# A minibinder against Acinetobacter DNA polymerase V

The surface we are looking at belongs to DNA polymerase V from Acinetobacter: an exposed strand edge, with a hydrophobic helix flank on one side and a sheet face of aromatic and acidic residues on the other. A 91-residue minibinder covered it, pairing its own strand with that edge and laying its first helix across the sheet.

The target sequence: MSLPQRIFALIDVNNCYVSCERVFNPKLEQRPVVVLSNNDGCVVSRSYEAKKLGIRMAVPFFQIEEIIRQHQVQVFSSNYALYAEMSRRFMNILGSFVDPCEQEVYSIDECFLELTAYQHSYDLTEYAHQILEGIRI

The starting binder: QPDPGTQPIGSDEEDPASFYLLRPGSEENPKYRDFMARRYSVDRLREFVAEDEARLAELEAAGDPADAEEIAVLRAEIAFLRALIAEKERQ

Modelled complex:
Amino acid sequence: MSLPQRIFALIDVNNCYVSCERVFNPKLEQRPVVVLSNNDGCVVSRSYEAKKLGIRMAVPFFQIEEIIRQHQVQVFSSNYALYAEMSRRFMNILGSFVDPCEQEVYSIDECFLELTAYQHSYDLTEYAHQILEGIRI
Amino acid sequence: QPDPGTQPIGSDEEDPASFYLLRPGSEENPKYRDFMARRYSVDRLREFVAEDEARLAELEAAGDPADAEEIAVLRAEIAFLRALIAEKERQ
């Protein structure tokens, strides 16, 4: 039997700011959505649907006005108080899958989980799907 | 095997997050390097090196060609950890 292999997870919330806006506005699901920086009106978050339309990260709003009009892209200015509160909530959910010392919050939308102790009790791919389902709500 | 640090479980179309499993062989993920440096002391990192060196010695003594990939991964992981230790000791 080999020595235990060290295993970690990096969890990076997809389209974090868009996801925050969708929590309180379910009609945004499956719609193209962008969030703009308050400083320079550049895209700082985009939904998958907006990505498919060719909307790039960091582009200024004036370069995408036609795509927005044509495809009824939903546009928000950044609400950092909302994003900070929602980050606390999904980090708490993520942390519920491990012991407190096994979670390292890395940024507003990223954390690491130490999974070394879990690899022999779980199929880690299945465990990953359980964790993803836990934060879907 | 493919680098698990760049191939997430879940998709940005269907899932709320990207889930990256990070194990020996994931050293090219720059967030993994930063995480390991921040989380672990030099003493703890030296323990990881010792564990990896012990496993490497076992595989080399066995001489089984089927272990060639694991040997390569362990050598890369040891090099990664030693570089990290050296960087932390300069601070």

Every structure and every effect on binding came from a computer model, with nothing measured. Each design made one substitution in the running best.

## The leading loop and the first two helices

We begin with I9T, in the binder's leading loop, ahead of its strand. This variant was predicted to bind less tightly than the starting design and was dropped. Isoleucine had rested against T125, A128 and H129 on a target helix, whereas threonine found no lasting partner, suggesting that this patch suited a larger, nonpolar side chain. Binder Y40 also lost its hydrogen bond to target E114.

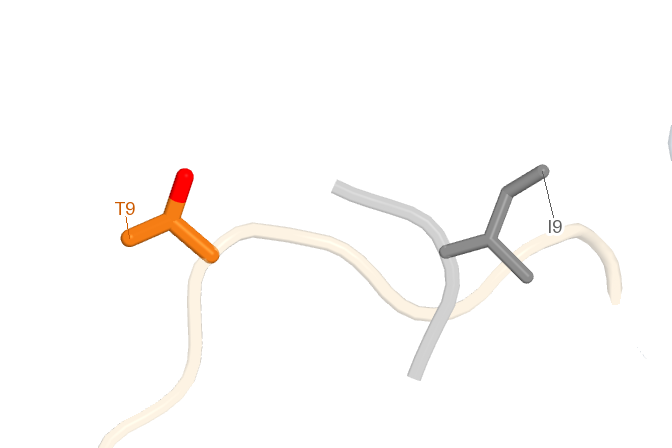
I9T, with the old binder laid onto the new pose, the old side chain gray and the new one orange; target residues, blue in close-ups, are too distant to be drawn here. These views use one predicted model apiece and draw its polar contacts as dashes; only those that persist from model to model count as bonds in the text.

Introduced into the binder's first helix, M36F left the predicted affinity about the same, so methionine stayed. Both side chains lay against target F8. Around the new ring, binder P24 and Y32 picked up target F8 and F112, respectively, while binder L22 lost both, which looked like an even trade.

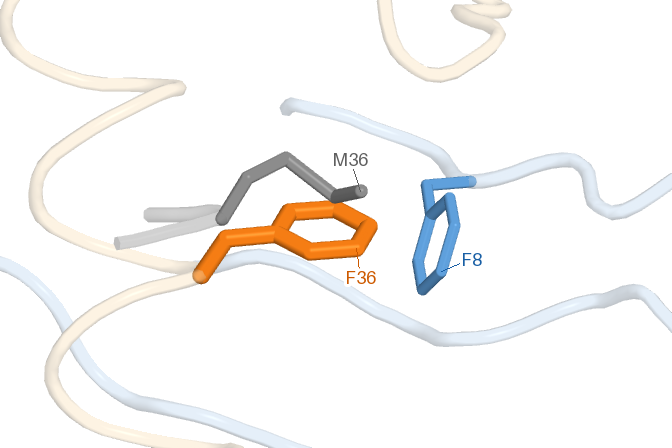
M36F beside target F8.

According to the model, E13T in the leading loop left binding essentially unaffected, and it was not kept. Threonine leaned on target Y48 as glutamate had, so that contact apparently needed no charge.

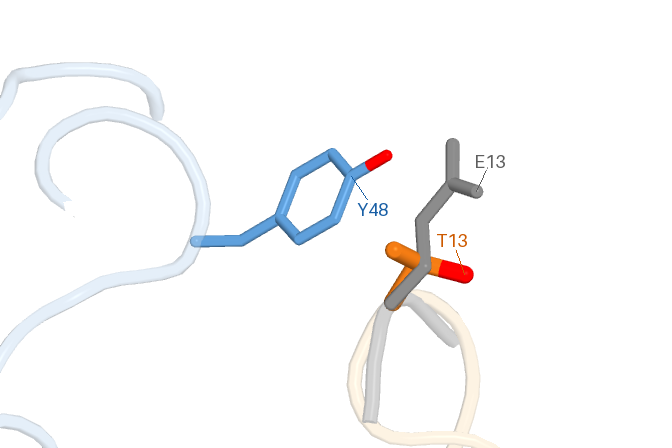
E13T beside target Y48.

Next door, the E14Q variant was expected to bind about as tightly as the running best, which stood. The hydrogen bond to target R136 came from the binder's backbone, which probably explains why it survived a neutral side chain. The bond between binder Y40 and target E114 disappeared here too, at no evident cost.

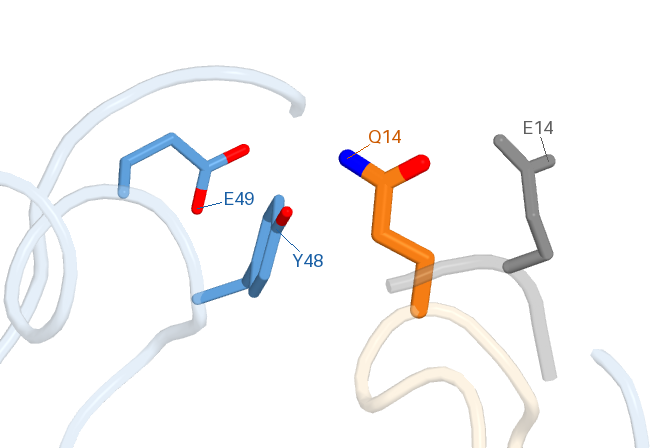
E14Q with target Y48 and E49.

Placed in the binder's second helix, R55Y roughly conserved the computed affinity and was set aside. Arginine had only grazed target S2, and tyrosine settled against target L3. A ring is a reasonable partner for leucine, but this contact near the chain's end brought no clear benefit.

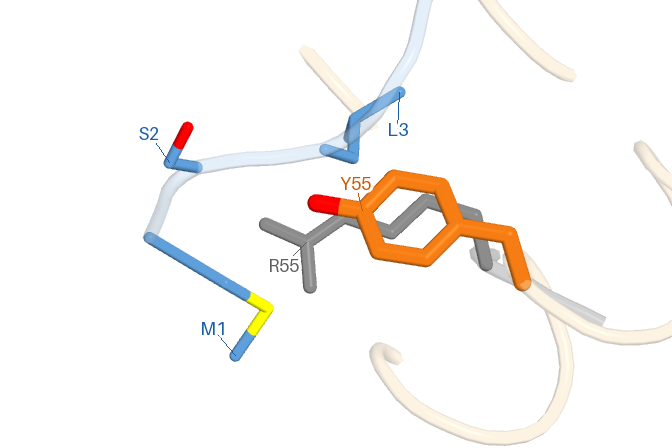
R55Y with target M1, S2 and L3.

## Around the strand pairing and target R6

The model indicated that P16D, in the loop just before the binder's strand, increased binding, and this design became the running best. Proline had touched target I135 and R136 and shared a backbone hydrogen bond with target N14. Aspartate instead lay against target C16, paired with its backbone, and hydrogen-bonded to target S19 and the backbone of I137.

A more flexible residue able to accept hydrogen bonds plausibly suited this polar spot. Elsewhere, binder L21 gained target I7, while binder D15 and S18 lost their bonds to target N14, and binder R38 its salt bridge to target E104.

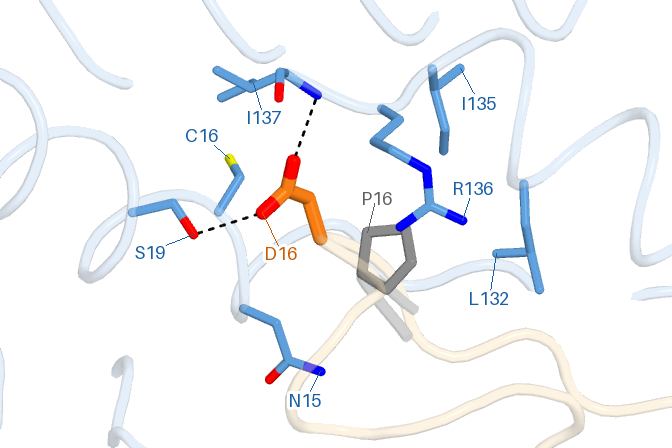
P16D among target residues including C16, S19, I135, R136 and I137.

With P16D in place, the variant carrying E77I in the third helix was predicted to bind less tightly than the running best, so glutamate remained. It had formed a salt bridge with target R6, which isoleucine hardly reached, and binder E51 also lost target L3. A nonpolar side chain may have been a poor neighbor for that arginine and the acids around it.

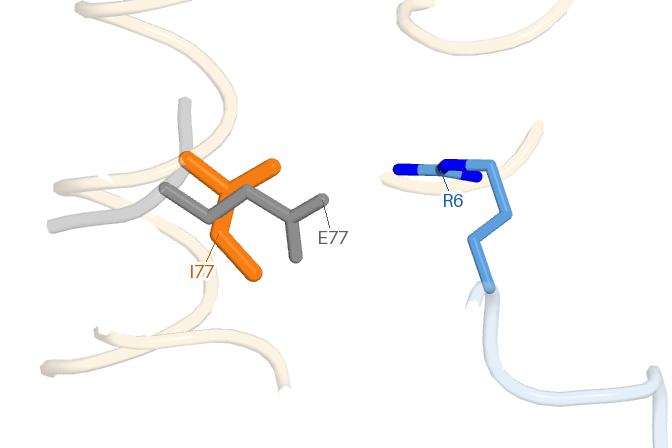
E77I beside target R6.

Introduced just ahead of the binder's strand, A17V compromised the modelled affinity and was discarded. Alanine had sat against target V13, while valine met target L132 and I135. The loop's contacts shifted toward target N14 and Y48, as binder E14 and D15 lost their bonds to target R136 and binder D16 its backbone bond to target C16. The extra bulk probably displaced the loop.

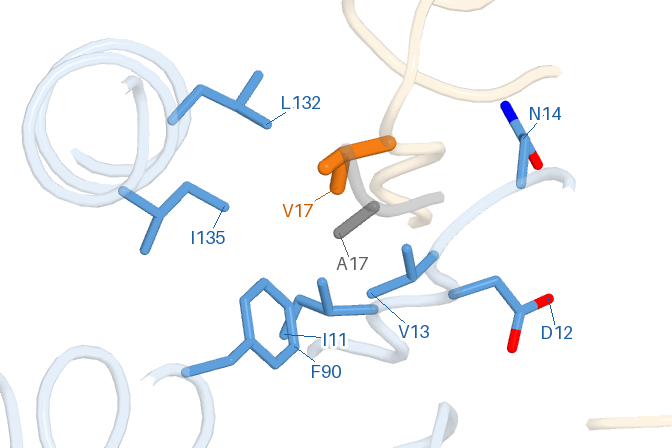
A17V among target residues including V13, N14, L132 and I135.

According to the model, K31R in the first helix decreased binding, and lysine was retained. It had lain along target L10, Y106 and E110, forming a salt bridge with the last. Arginine kept L10 and that bridge and added another to target D12, but no longer packed against Y106 or E110. Binder E14 and D16 also let go of target R136 and C16, respectively. The added charge pair apparently could not offset a poorer fit.

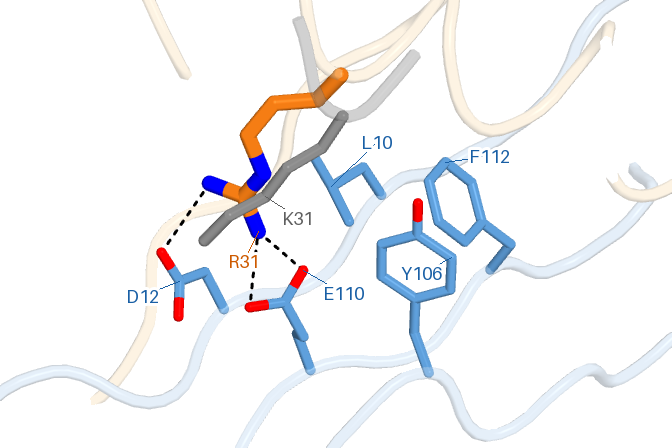
K31R with target L10, D12, Y106, E110 and F112.

The variant with D12E in the binder's loop was computed to bind about as tightly as the running best and was not adopted. The longer acid preserved the salt bridge to target K51 and reached target N14 and Y48. Nearby binder residues gained hydrogen bonds to N14, while binder D16 gave up target C16 and S19. The loop thus seemed to have comparable ways of settling, and losing C16 was not always costly.

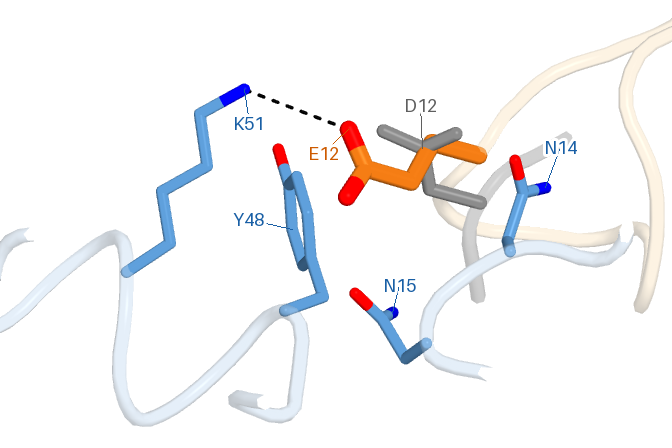
D12E with target N14, N15, Y48 and K51.

## The helices by the target's amino terminus

Introduced into the third helix, V73E improved the predicted affinity, making P16D+V73E the running best. Neither valine nor glutamate held a steady contact with the target, so direct interactions did not explain the result. Binder P24 moved from target Q5 to P4, binder R55 met Q5, and binder E70 hydrogen-bonded to target S2, while binder E51 left target L3. The benefit may have come from this resettling of the target's terminus.

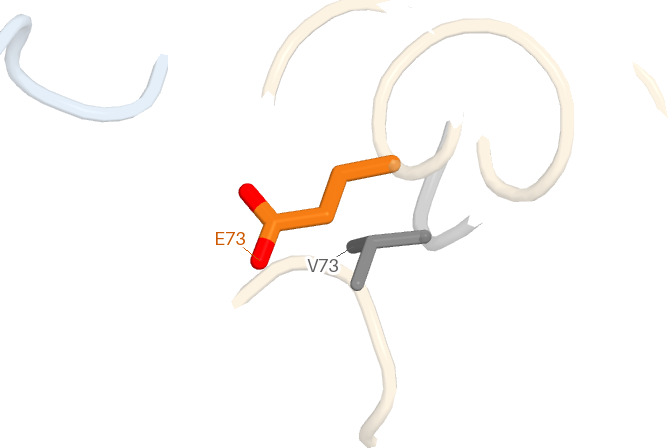
V73E, with no target residue close enough to be drawn.

In the model, F48V in the second helix decreased binding by a large margin, and it was rejected. Both residues touched target R6, but valine offers far less surface than an aromatic ring, whose face can also attract an arginine's charge. That difference was a likely cause, although contacts shifted elsewhere too: binder L22 lost target L10, and binder R39 exchanged its bond to target C101 for a salt bridge with target E114.

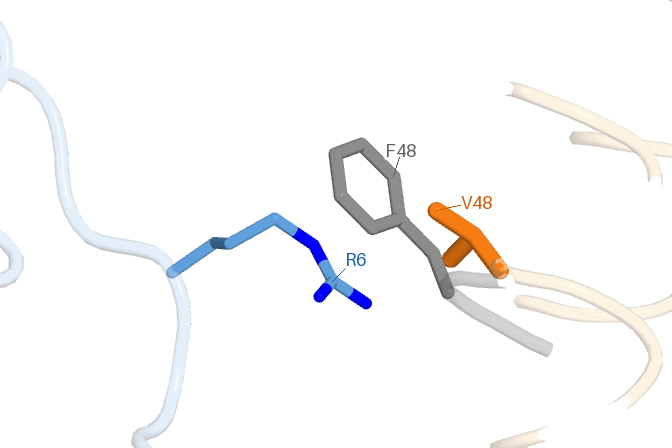
F48V beside target R6.

## The strand and its flanks

Back in the leading loop, the E13V variant was expected to bind about as tightly as the running best, so glutamate stayed. Valine rested on target Y48 and no other contact changed. With acidic, polar and nonpolar residues all serving, this position appeared tolerant.

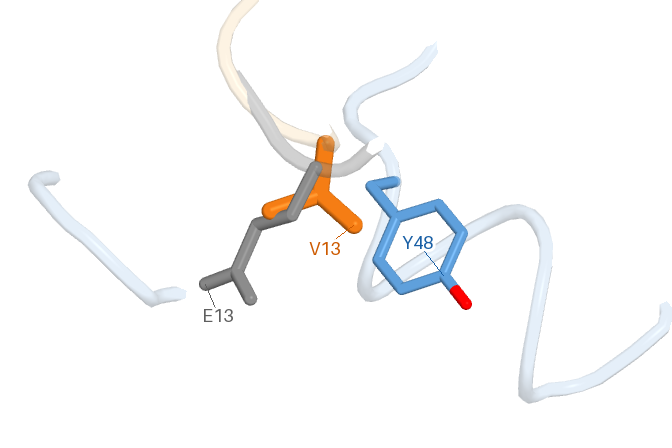
E13V beside target Y48.

Placed in the binder's strand, L22I improved the computed affinity and was carried forward with P16D+V73E. Isoleucine preserved the backbone bond to target F8 and the packing against F8 and L10, but lost target F112. Binder R38 and E69 gained target Y106 and M1, respectively, while binder R23 left target I7 and binder E77 lost its salt bridge to target R6. The contacts gave no clear explanation, though isoleucine's preference for strands may have steadied the pairing.

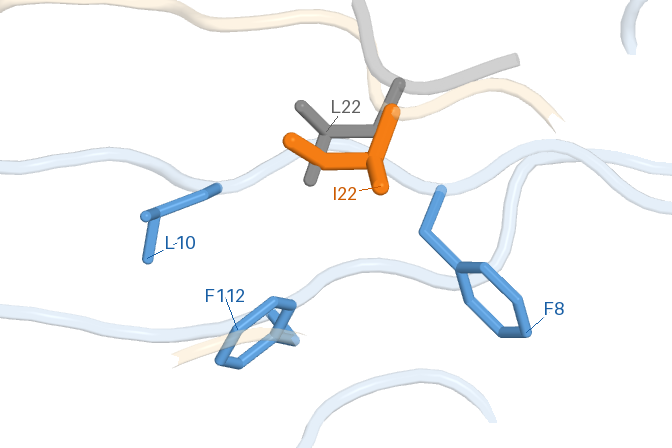
L22I with target F8, L10 and F112.

According to the model, E14R in the leading loop left binding much as it was, and the running best held. The backbone bond to target R136 disappeared, and arginine merely brushed target Q30 and Y48. As with glutamine, the negative charge seemed dispensable, and now so did that bond.

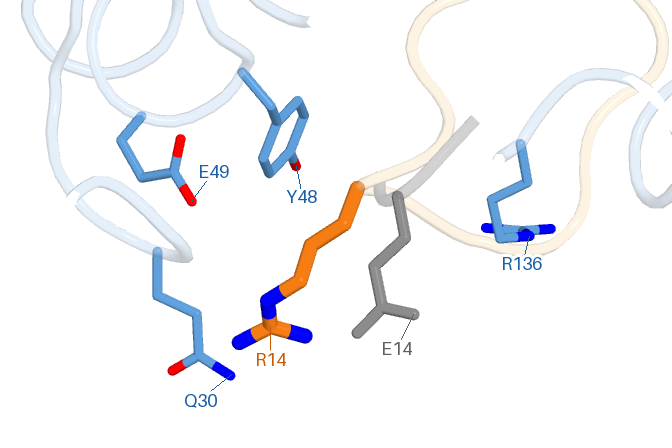
E14R with target Q30, Y48, E49 and R136.

The variant with E77D in the third helix was predicted to bind about as tightly as the running best and was not taken up. Glutamate by now scarcely reached target R6, and aspartate restored the salt bridge. Meanwhile, binder I22 traded its packing on target F8 and L10 for F112. Either the changes cancelled, or having an acid here mattered more than the bridge itself.

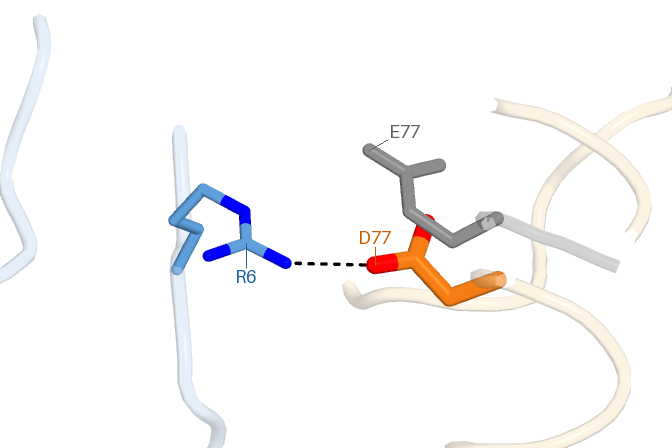
E77D beside target R6.

## The interface as a whole

The best design overall was P16D+L22I+V73E. It was predicted to bind far better than the starting binder, with a confidently modelled interface.

Its sequence: QPDPGTQPIGSDEEDDASFYLIRPGSEENPKYRDFMARRYSVDRLREFVAEDEARLAELEAAGDPADAEEIAELRAEIAFLRALIAEKERQ

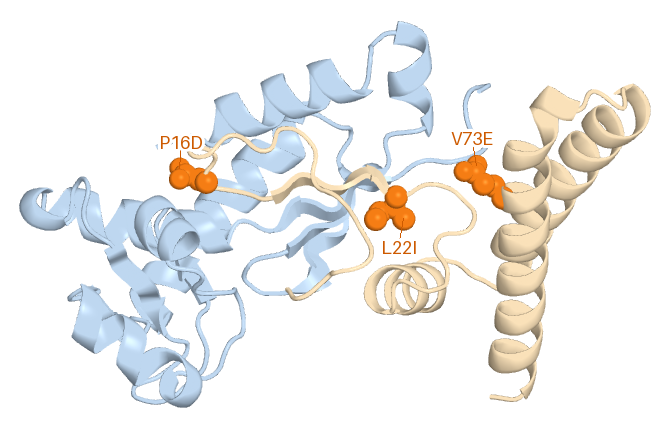
The whole final complex, with the target pale blue, the binder pale orange and the side chains of P16D+L22I+V73E as orange spheres.

So what did this target want? The predictions favored a binder strand paired through S18, Y20 and I22 with target D12, L10 and F8, with isoleucine preferred over leucine at position 22. On one side, nonpolar binder I9 and F19 covered the target helix around A128. On the other, binder Y32, F35, M36 and Y40 surrounded target F8, while binder K31 met target Y106 and E110. Many of these positions were never varied, so their roles rested on modelled contacts alone.

Around target R6, the predictions favored an aromatic ring at binder position 48, with acids nearby. They also favored aspartate at binder position 16, a small residue at 17 and glutamate at 73, while 12, 13, 14, 36 and 55 tolerated the substitutions tried. The changes they argued against were a small polar residue at binder position 9, extra bulk at 17, arginine at 31, a nonpolar residue at 77 and, above all, trading the ring at 48 for a small aliphatic side chain.